# Shaping a minibinder for a GCN5-related N-acetyltransferase

One glutamate is the only acidic residue at this site, where it keeps company with several arginines and a group of nonpolar side chains. The site belongs to a GCN5-related N-acetyltransferase from Alphaproteobacteria, and the binder is a helical miniprotein of 80 residues. Every structure and every effect on binding described here comes from prediction, with nothing measured.

Target sequence: MTSLLQPYSFGSETFITPWTDPVLPSPLLSLVADGVTEGYEWVGDFPTCWRERPFLDAGEGLFVAWAKEQDGGIPLGMACLSADPHVADPDTGRLRYIYIHPNGRNRRLAERLLQACLARARPRWRRLRLHTVNPLAARLYERYGFRPITGEARATHALDLGRR

Starting binder: MREEALERLREYLEERFADDPEGREQARDFLHVVEQAVRRKPGKSLAEILERVFDQFAEFGYGEKVAAHRDRLFELVRDA

This is the structural model for those sequences.
């Protein structure tokens, strides 16, 4: 009786997967909408960018963090890795559209999504760029080797991944 | 009003972490994020802003020393 009454635990059953279908799942679109409502207006551009060109080329990716539920997964966060559209260098990628839903807090999902992106990026990109004005996020990125930069369009940090 | 509350936060954190370099670094980042949010979201209360900032602390696995004072920091901004 008591085991059937215990609520589902999001923390112990969260998992991260790449999304490889050009069509975005409806629950992920709801996550994006919640992000816009929370005040992260920039995340609202993601579905249009994906629809125009899904991030499915070599070294690109969309990673989604899911909470397991009895009837399927609920998205708790996302992160994207793509070619950097703001530079001409074909060996520079970009970490984009990182969003963690409030229901995904205290699960270290930003770090786990970053780790998935870096693992995908290392064999393909010589360099990654990103933009953040959030010093807490900047501290996380710096722990993984990103360094602040100046004088580059639409980027605040970069990570050198070395020669492939 | 919001400026007075922000000063109360700064004074509390500076006193609390006067002899703790790691705590001072976390406090500086905390105040920076709060001040940025205040400038960007003039219609939000400081309590709403702090709630979101603490969510960010937890999400990025950073700022445990400041987060340990969460309740007191909310008290300092209750009327703003």
């Amino acid at each position: 009786m008591t085991s059937l009454l215990q609520p589902y635990s999001f923390g112990s059953e969260t998992f991260i997967t790449p999304w490889t279908d050009p069509v975005l799942p409806s629950p992920l679109l709801s996550l994006v909408a919640d992000g816009v409502t929370e005040g992260y207006e920039w995340v609202g551009d993601f579905p249009t960018c994906w629809r125009e060109r899904p991030f499915l080329d070599a070294g690109e990716g969309l990673f989604v963090a899911w909470a397991k539920e009895q009837d399927g997964g609920i998205p708790l966060g996302m992160a994207c890795l793509s070619a950097d559209p703001h530079v001409a260098d074909p060996d520079t990628g970009r970490l984009r559209y990182i969003y963690i839903h409030p229901n995904g807090r205290n699960r270290r999902l930003a770090e786990r999504l970053l780790q998935a992106c870096l693992a995908r990026a290392r064999p393909r990109w010589r360099r990654l760029r990103l933009h953040t004005v959030n010093p807490l996020a900047a501290r996380l990125y710096e722990r993984y080797g990103f360094r602040p930069i100046t004088g580059e369009a639409r980027a605040t940090h970069a990570l050198d991944l070395g020669r492939r | 009003m919001r400026e007075e509350a922000l000063e109360r936060l700064r004074e509390y954190l500076e006193e609390r972490f006067a002899d703790d370099p790691e705590g001072r670094e976390q406090a500086r980042d905390f105040l920076h994020v709060v001040e940025q949010a205040v400038r960007r979201k003039p219609g939000k209360s400081l309590a709403e802003i702090l709630e979101r900032v603490f969510d960010q602390f937890a999400e990025f696995g950073y700022g445990e020393k400041v987060a340990a004072h969460r309740d007191r920091l909310f008290e300092l901004v209750r009327d703003a």

Each design makes its changes to the best binder so far and is compared with it.

## Design 1

Q: What does H32E/Q56L do to the starting binder?

A: It is predicted to boost binding greatly, and both changes are kept. The starting binder has no reliable placement on the target. Now Glu32, in the binder's second helix, rests against target Pro135, while Leu56, in its third, grazes target Tyr40 and Leu136. Extra negative charge may suit an arginine-rich site, and leucine a nonpolar neighbor, but neither change can be credited separately.

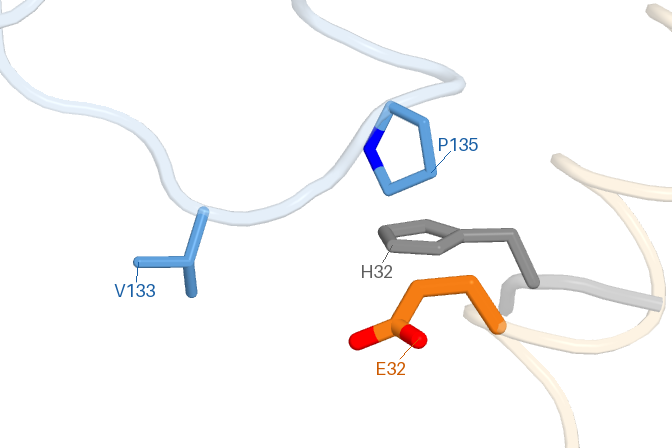
H32E beside target Val133 and Pro135, with the old side chain in gray, the new one in orange and target residues in blue. The close-ups each come from a single predicted structure, whose polar contacts are dashed; a bond that most other predictions lack is treated as absent in the text.

## Design 2

Q: How does F57N/E59K/F60L, all in the third helix, fare?

A: It ranks far lower and is dropped, with no dependable pose. Before, Phe57 lay against target Leu136, and Phe60 against target Ala110, Leu136, Ala137 and Leu140. Glu59 hydrogen-bonded to the target backbone from Asn106 through Ala110. Lysine cannot accept those bonds, and the other changes reduce nonpolar surface, so all three could contribute.

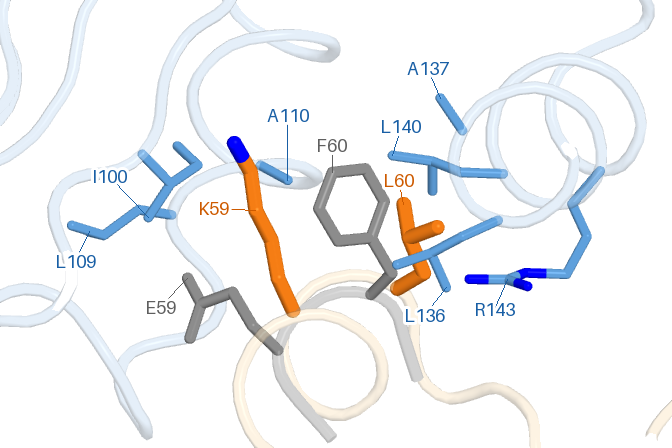
E59K/F60L laid onto the earlier pose, near target Ile100, Leu109, Leu136 and Leu140.

## Design 3

Q: What follows from R16E/E25M/K41L?

A: The modelled interaction gets stronger, and all three changes carry forward. Position 16, in the first helix, has no lasting target contact either way. Position 25, in the second, gives up a salt bridge to target Arg139. At loop position 41, leucine leans on target Glu38 as lysine did. These contacts do not explain the gain.

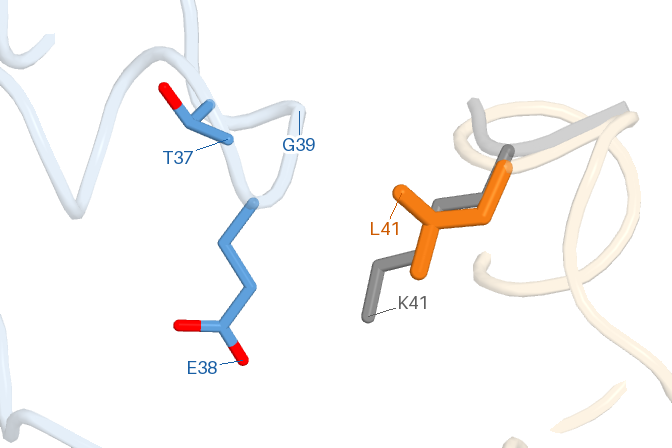
K41L next to target Thr37, Glu38 and Gly39.

## Design 4

Q: What happens with F57H/A58K/E59D in the third helix?

A: Binding is less likely, by the model, and the changes are discarded. The binder adopts a different pose. Asp59 hydrogen-bonds to target Tyr40, whereas Glu59 held the backbone from Asn106 to Leu109. His57 only brushes target Arg105 and Leu136, and the backbone of Lys58 bonds to that arginine. The new contacts apparently fail to replace the old.

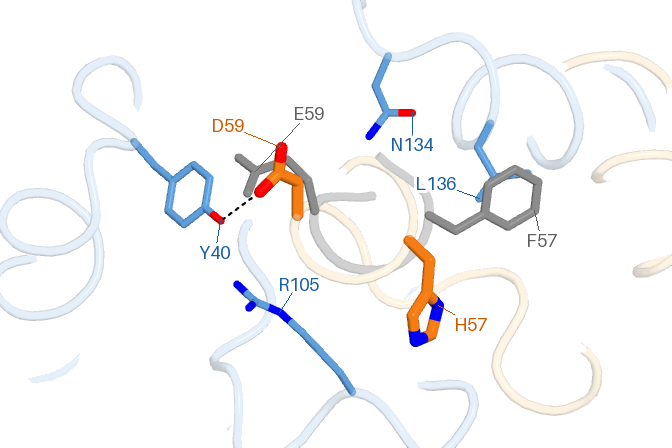
E59D/F57H with the old binder laid onto the new pose, near target Tyr40, Arg105, Asn134 and Leu136.

## Design 5

Q: Where does L41F/R52K/F60S leave the binder?

A: It ranks far below the best design so far, and the model cannot place it reliably. Leu41 had touched target Glu38, and Arg52, in the third helix, had formed a salt bridge with it. Serine is too small and polar to cover the target's Leu136 and Leu140 as Phe60 did. That is a plausible cause, though not an isolated one.

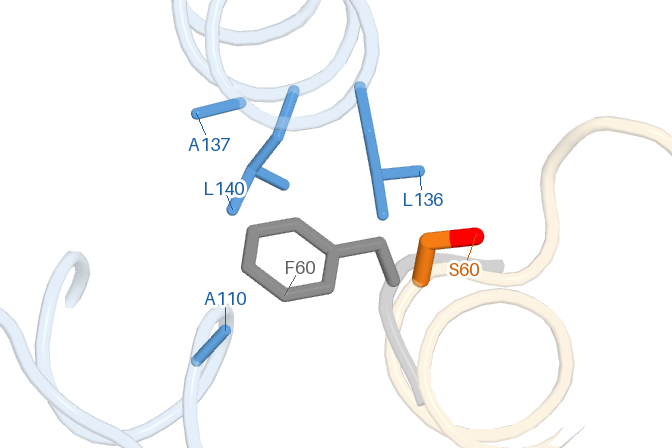
F60S laid onto the earlier pose, facing target Ala110, Leu136, Ala137 and Leu140.

## Design 6

Q: What is the effect of L50V alone?

A: It is predicted to be very harmful, so leucine stays. Neither side chain at this third-helix position makes a steady target contact, leaving the interface no explanation to offer. Valine is shorter and less suited to helices, and may weaken the binder's own fold.

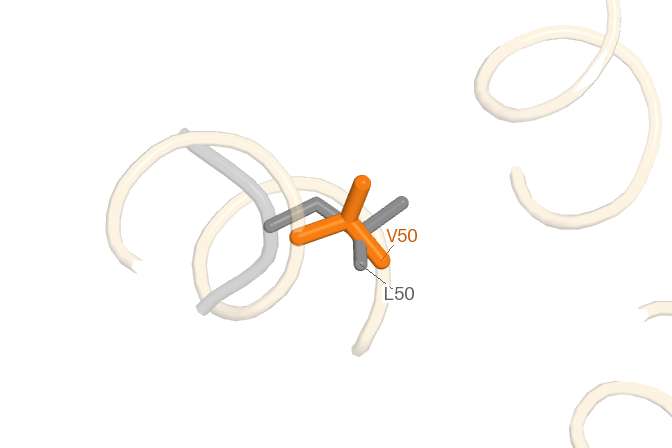
L50V, with no target residue close enough to be drawn.

## Design 7

Q: And F17L, in the first helix?

A: This change is predicted to diminish binding and is not kept. Again, neither residue has a persistent contact with the target. The larger phenylalanine may help hold the binder's helices together, although that is only an inference.

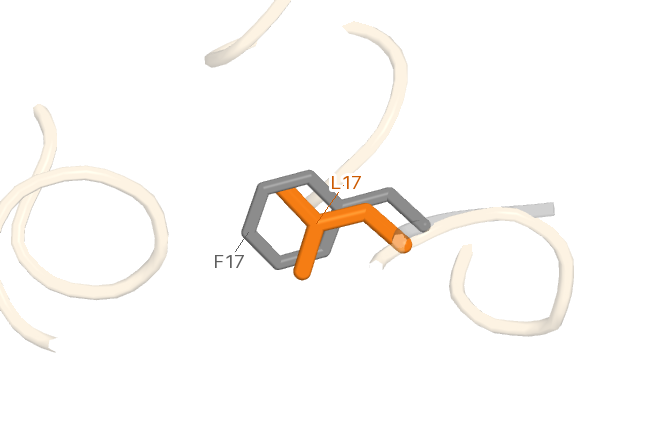
F17L, with no target residue near enough to show.

## Design 8

Q: How does the model respond to D29N/L56I?

A: The modelled interaction becomes much weaker, and no credible pose remains. Asp29, in the second helix, had touched target Pro135 and paired with Arg139, a salt bridge that neutral asparagine cannot make. Leu56 had only light target contacts, but isoleucine branches near the backbone and could disturb the third helix. Either change may be responsible.

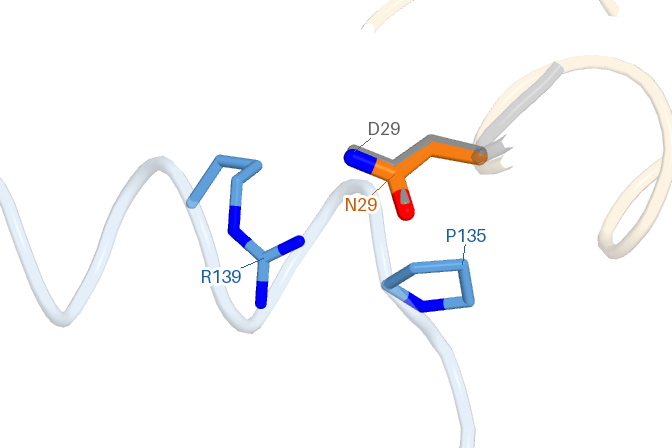
D29N laid onto the earlier pose, beside target Pro135 and Arg139.

## Design 9

Q: What comes of R40Q/A58L/F60W?

A: The design is far less likely to bind, by the model, and its placement becomes uncertain. Binder Arg40, in the second helix, had lain along target Glu38, Gly39 and Tyr40, hydrogen-bonding to the Glu38 backbone and to the tyrosine. Glutamine is shorter and uncharged. Leucine adds bulk where Ala58 skimmed target Asn106, and tryptophan may overfill the space Phe60 occupied.

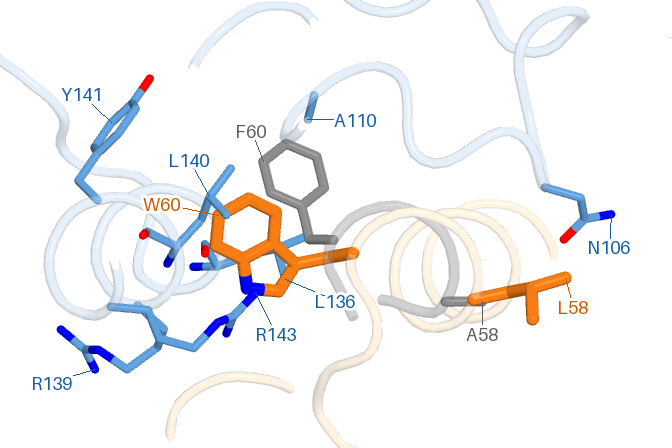
F60W/A58L laid onto the earlier pose, near target Asn106, Leu136, Leu140 and Arg143.

## Design 10

Q: How does Q36M/L41D/E59N compare?

A: It ranks much lower, without a trustworthy pose. Gln36, in the second helix, had hydrogen-bonded to the backbone of target Val133, which methionine's side chain is ill equipped to do. Asp41 would bring a like charge toward target Glu38, and Asn59 lacks both the reach and the charge of glutamate. The three effects cannot be separated.

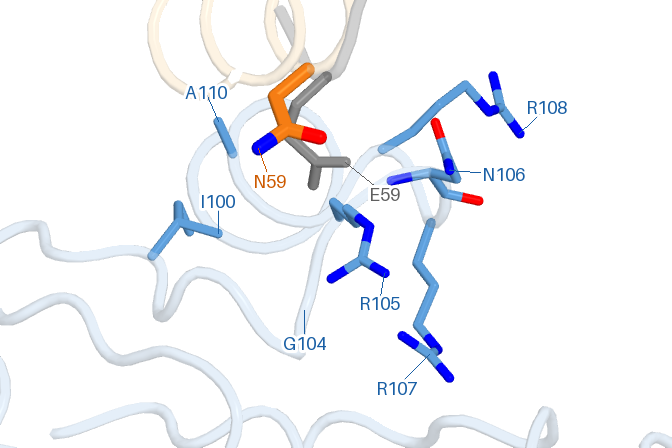
E59N laid onto the earlier pose, by target Ile100 and the Gly104–Arg108 loop.

## Design 11

Q: What about E59D/Y62F?

A: The pair is predicted to diminish binding sharply, and the model finds no convincing pose. Aspartate keeps the charge of Glu59 but shortens its reach toward the target backbone. Tyr62, in the loop after the third helix, had rested on target Leu136 and Arg139. Phenylalanine retains the ring and loses the hydroxyl, although no target hydrogen bond had been seen there.

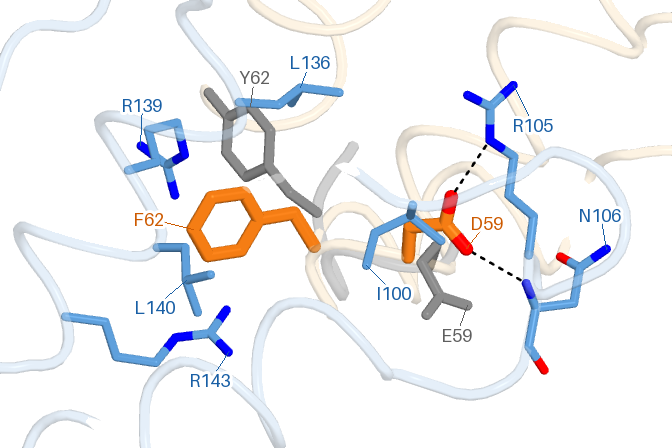
E59D/Y62F near target Arg105, Asn106, Leu136 and Arg139.

## Design 12

Q: What does R40L/L56V/E59D bring?

A: The combination is predicted to be very harmful, leaving no clear pose. Leucine cannot supply the side-chain hydrogen bonds that arginine offers around target Glu38 and Tyr40. Val56 puts a smaller residue, less suited to helices, where leucine grazed target Leu136, and Asp59 again shortens the acidic side chain.

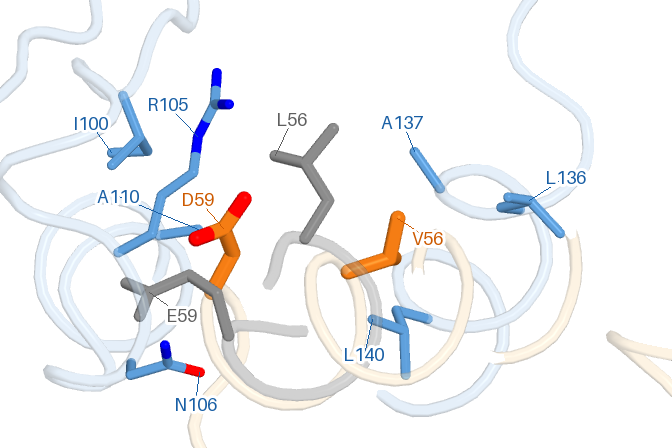
E59D/L56V near target Ile100, Asn106, Leu136 and Leu140.

## Design 13

Q: What does E59D do by itself?

A: The modelled interaction gets weaker, so glutamate stays. Glu59 packs against target Ile100, Arg108 and Leu109 and bonds to the backbone from Asn106 to Leu109. Asp59 sits against Arg105 and Asn106, keeping backbone bonds only to Asn106 and Arg107. It seems too short to reach the start of the target helix, where exposed backbone NH groups typically welcome a carboxylate. The drop is smaller than in designs 11 and 12, suggesting that their other changes add harm.

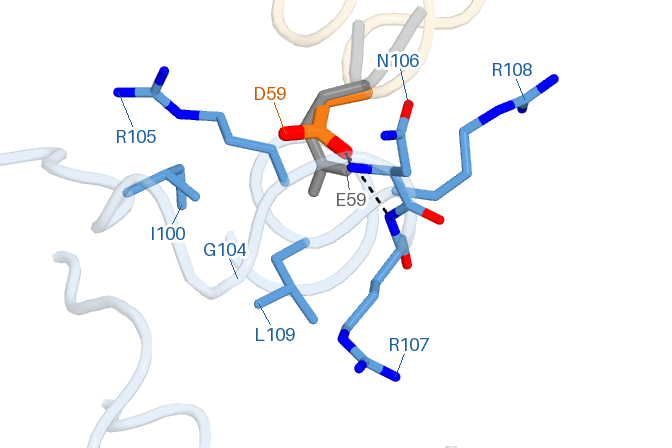
E59D among target Ile100 and residues Gly104 through Leu109.

## Design 14

Q: How does R40H/L56G/E59K turn out?

A: By the model, binding is much less likely, and no pose is dependable. Histidine lacks the reach arginine had along target Glu38 to Tyr40. Glycine removes the Leu56 side chain and tends to loosen a helix. Lys59 would point a positive charge at the target backbone that glutamate held, flanked by arginines.

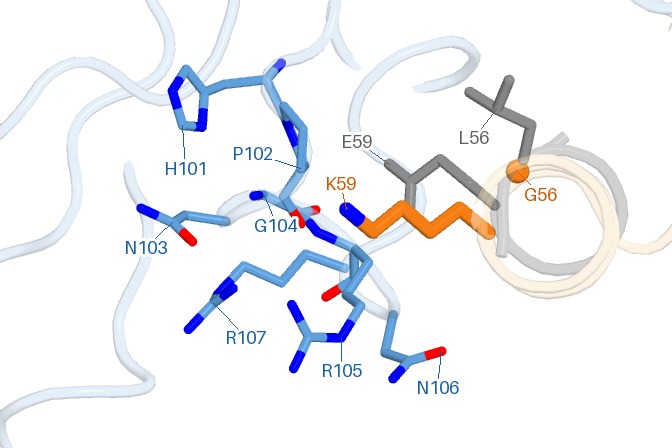
E59K/L56G laid onto the earlier pose, along target His101 through Arg107.

## Design 15

Q: What is the result of F57M?

A: It is predicted to be helpful, and becomes the best design so far. Methionine lies against target Leu136, as phenylalanine did. Elsewhere, the backbone of binder Gly61 gains a hydrogen bond to target Arg143, while Glu59 loses those to Asn106 and Arg107 and now holds the backbone of Arg108, Leu109 and Ala110. A flexible, still nonpolar side chain may let the third helix settle more comfortably.

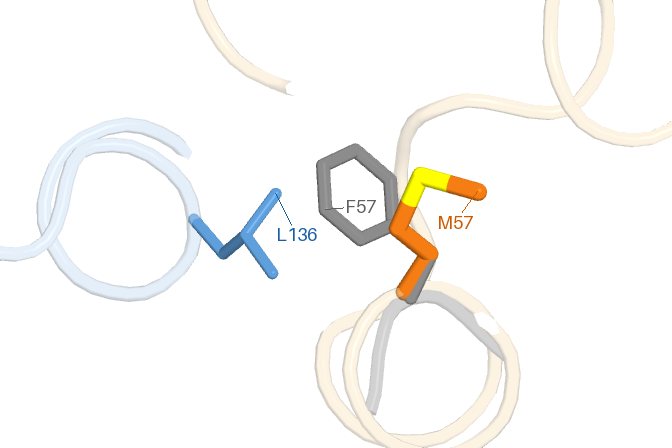
F57M against target Leu136.

## Design 16

Q: What happens when the third helix takes R52S/D55W/E59W?

A: The design ranks far lower and cannot be placed with confidence. Arg52 had paired with target Glu38, bonded to the Ile100 backbone and touched Pro102, all probably beyond serine's reach. Asp55 had rested against target Arg105. The tryptophans remove two negative charges near target arginines, and Trp59 cannot take over glutamate's backbone bonds.

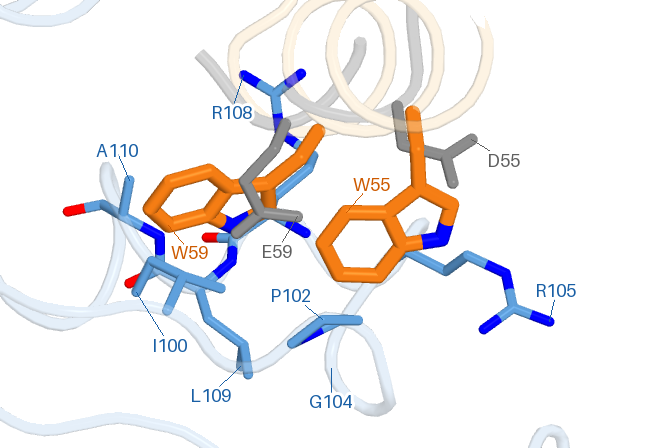
E59W/D55W laid onto the earlier pose, near target Ile100, Arg105, Arg108 and Leu109.

## Design 17

Q: How does L41K/R52H/A58V fare?

A: It is predicted to be harmless, ranking about level, and is not adopted. His52 loses arginine's target contacts, but Lys41 now forms a salt bridge to target Glu38, and Val58 meets target Asn106. Binder Arg40 loses its hydrogen bonds, while Glu59 regains one to the target Arg107 backbone. Leu56 and Glu59 replace Asp55 against target Arg105. Gains and losses may cancel, and Arg52 appears dispensable in this setting.

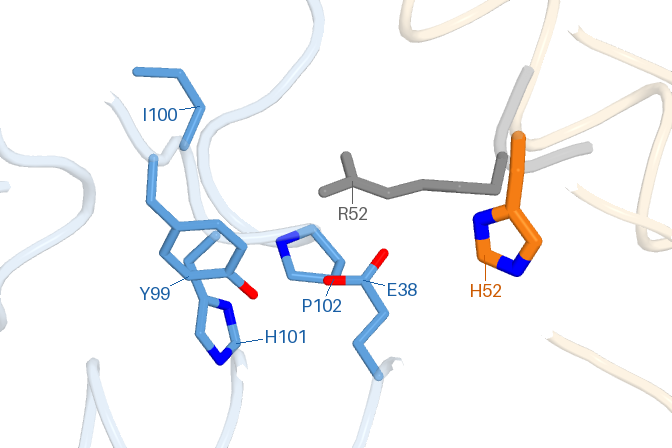
R52H near target Glu38 and Tyr99 through Pro102.

## The resulting binder

Design 15 is the best overall. It carries R16E/E25M/H32E/K41L/Q56L/F57M, ranks far higher than the start and has a confidently predicted interface.

Final sequence: MREEALERLREYLEEEFADDPEGRMQARDFLEVVEQAVRRLPGKSLAEILERVFDLMAEFGYGEKVAAHRDRLFELVRDA

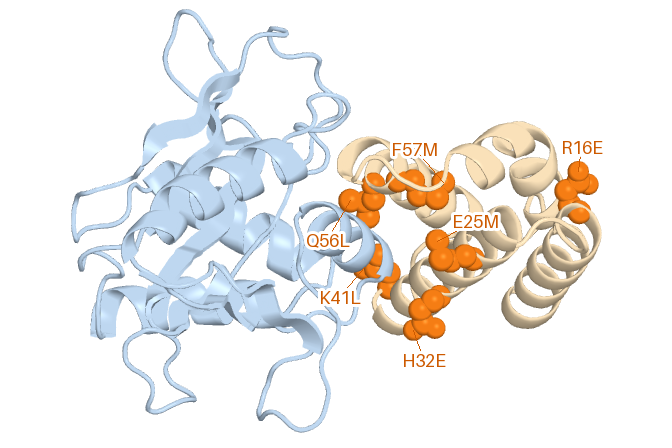
The whole final complex, with the target in pale blue, the binder in pale orange and side chains that differ from the start as orange spheres.

## What this target wants

The predictions favor glutamate at binder position 59, long enough to accept hydrogen bonds from the target backbone at Arg108 to Ala110. Even aspartate ranks lower. They also favor nonpolar cover for target Leu136, supplied by binder Val33, Met57, Phe60 and Tyr62, with methionine preferred to phenylalanine at 57. Phe60 also reaches target Ala110, Ala137 and Leu140. Every design replacing it ranks far lower, though always with other changes present.

Around this center, the favored binder sets Asp29 against target Arg139, Glu32 against Pro135, Gln36 against the Val133 backbone, and Arg40 along Glu38 to Tyr40. It also keeps leucine at 56. Support for these choices comes only from combined changes. Target Glu38 can take its positive partner from binder position 52 or 41.

The predictions argue against shortening Glu59 or removing its charge, and against polar residues facing the target's leucine patch. They also argue against trimming binder Leu50 or Phe17, which matter in the model despite making no steady contact with the target.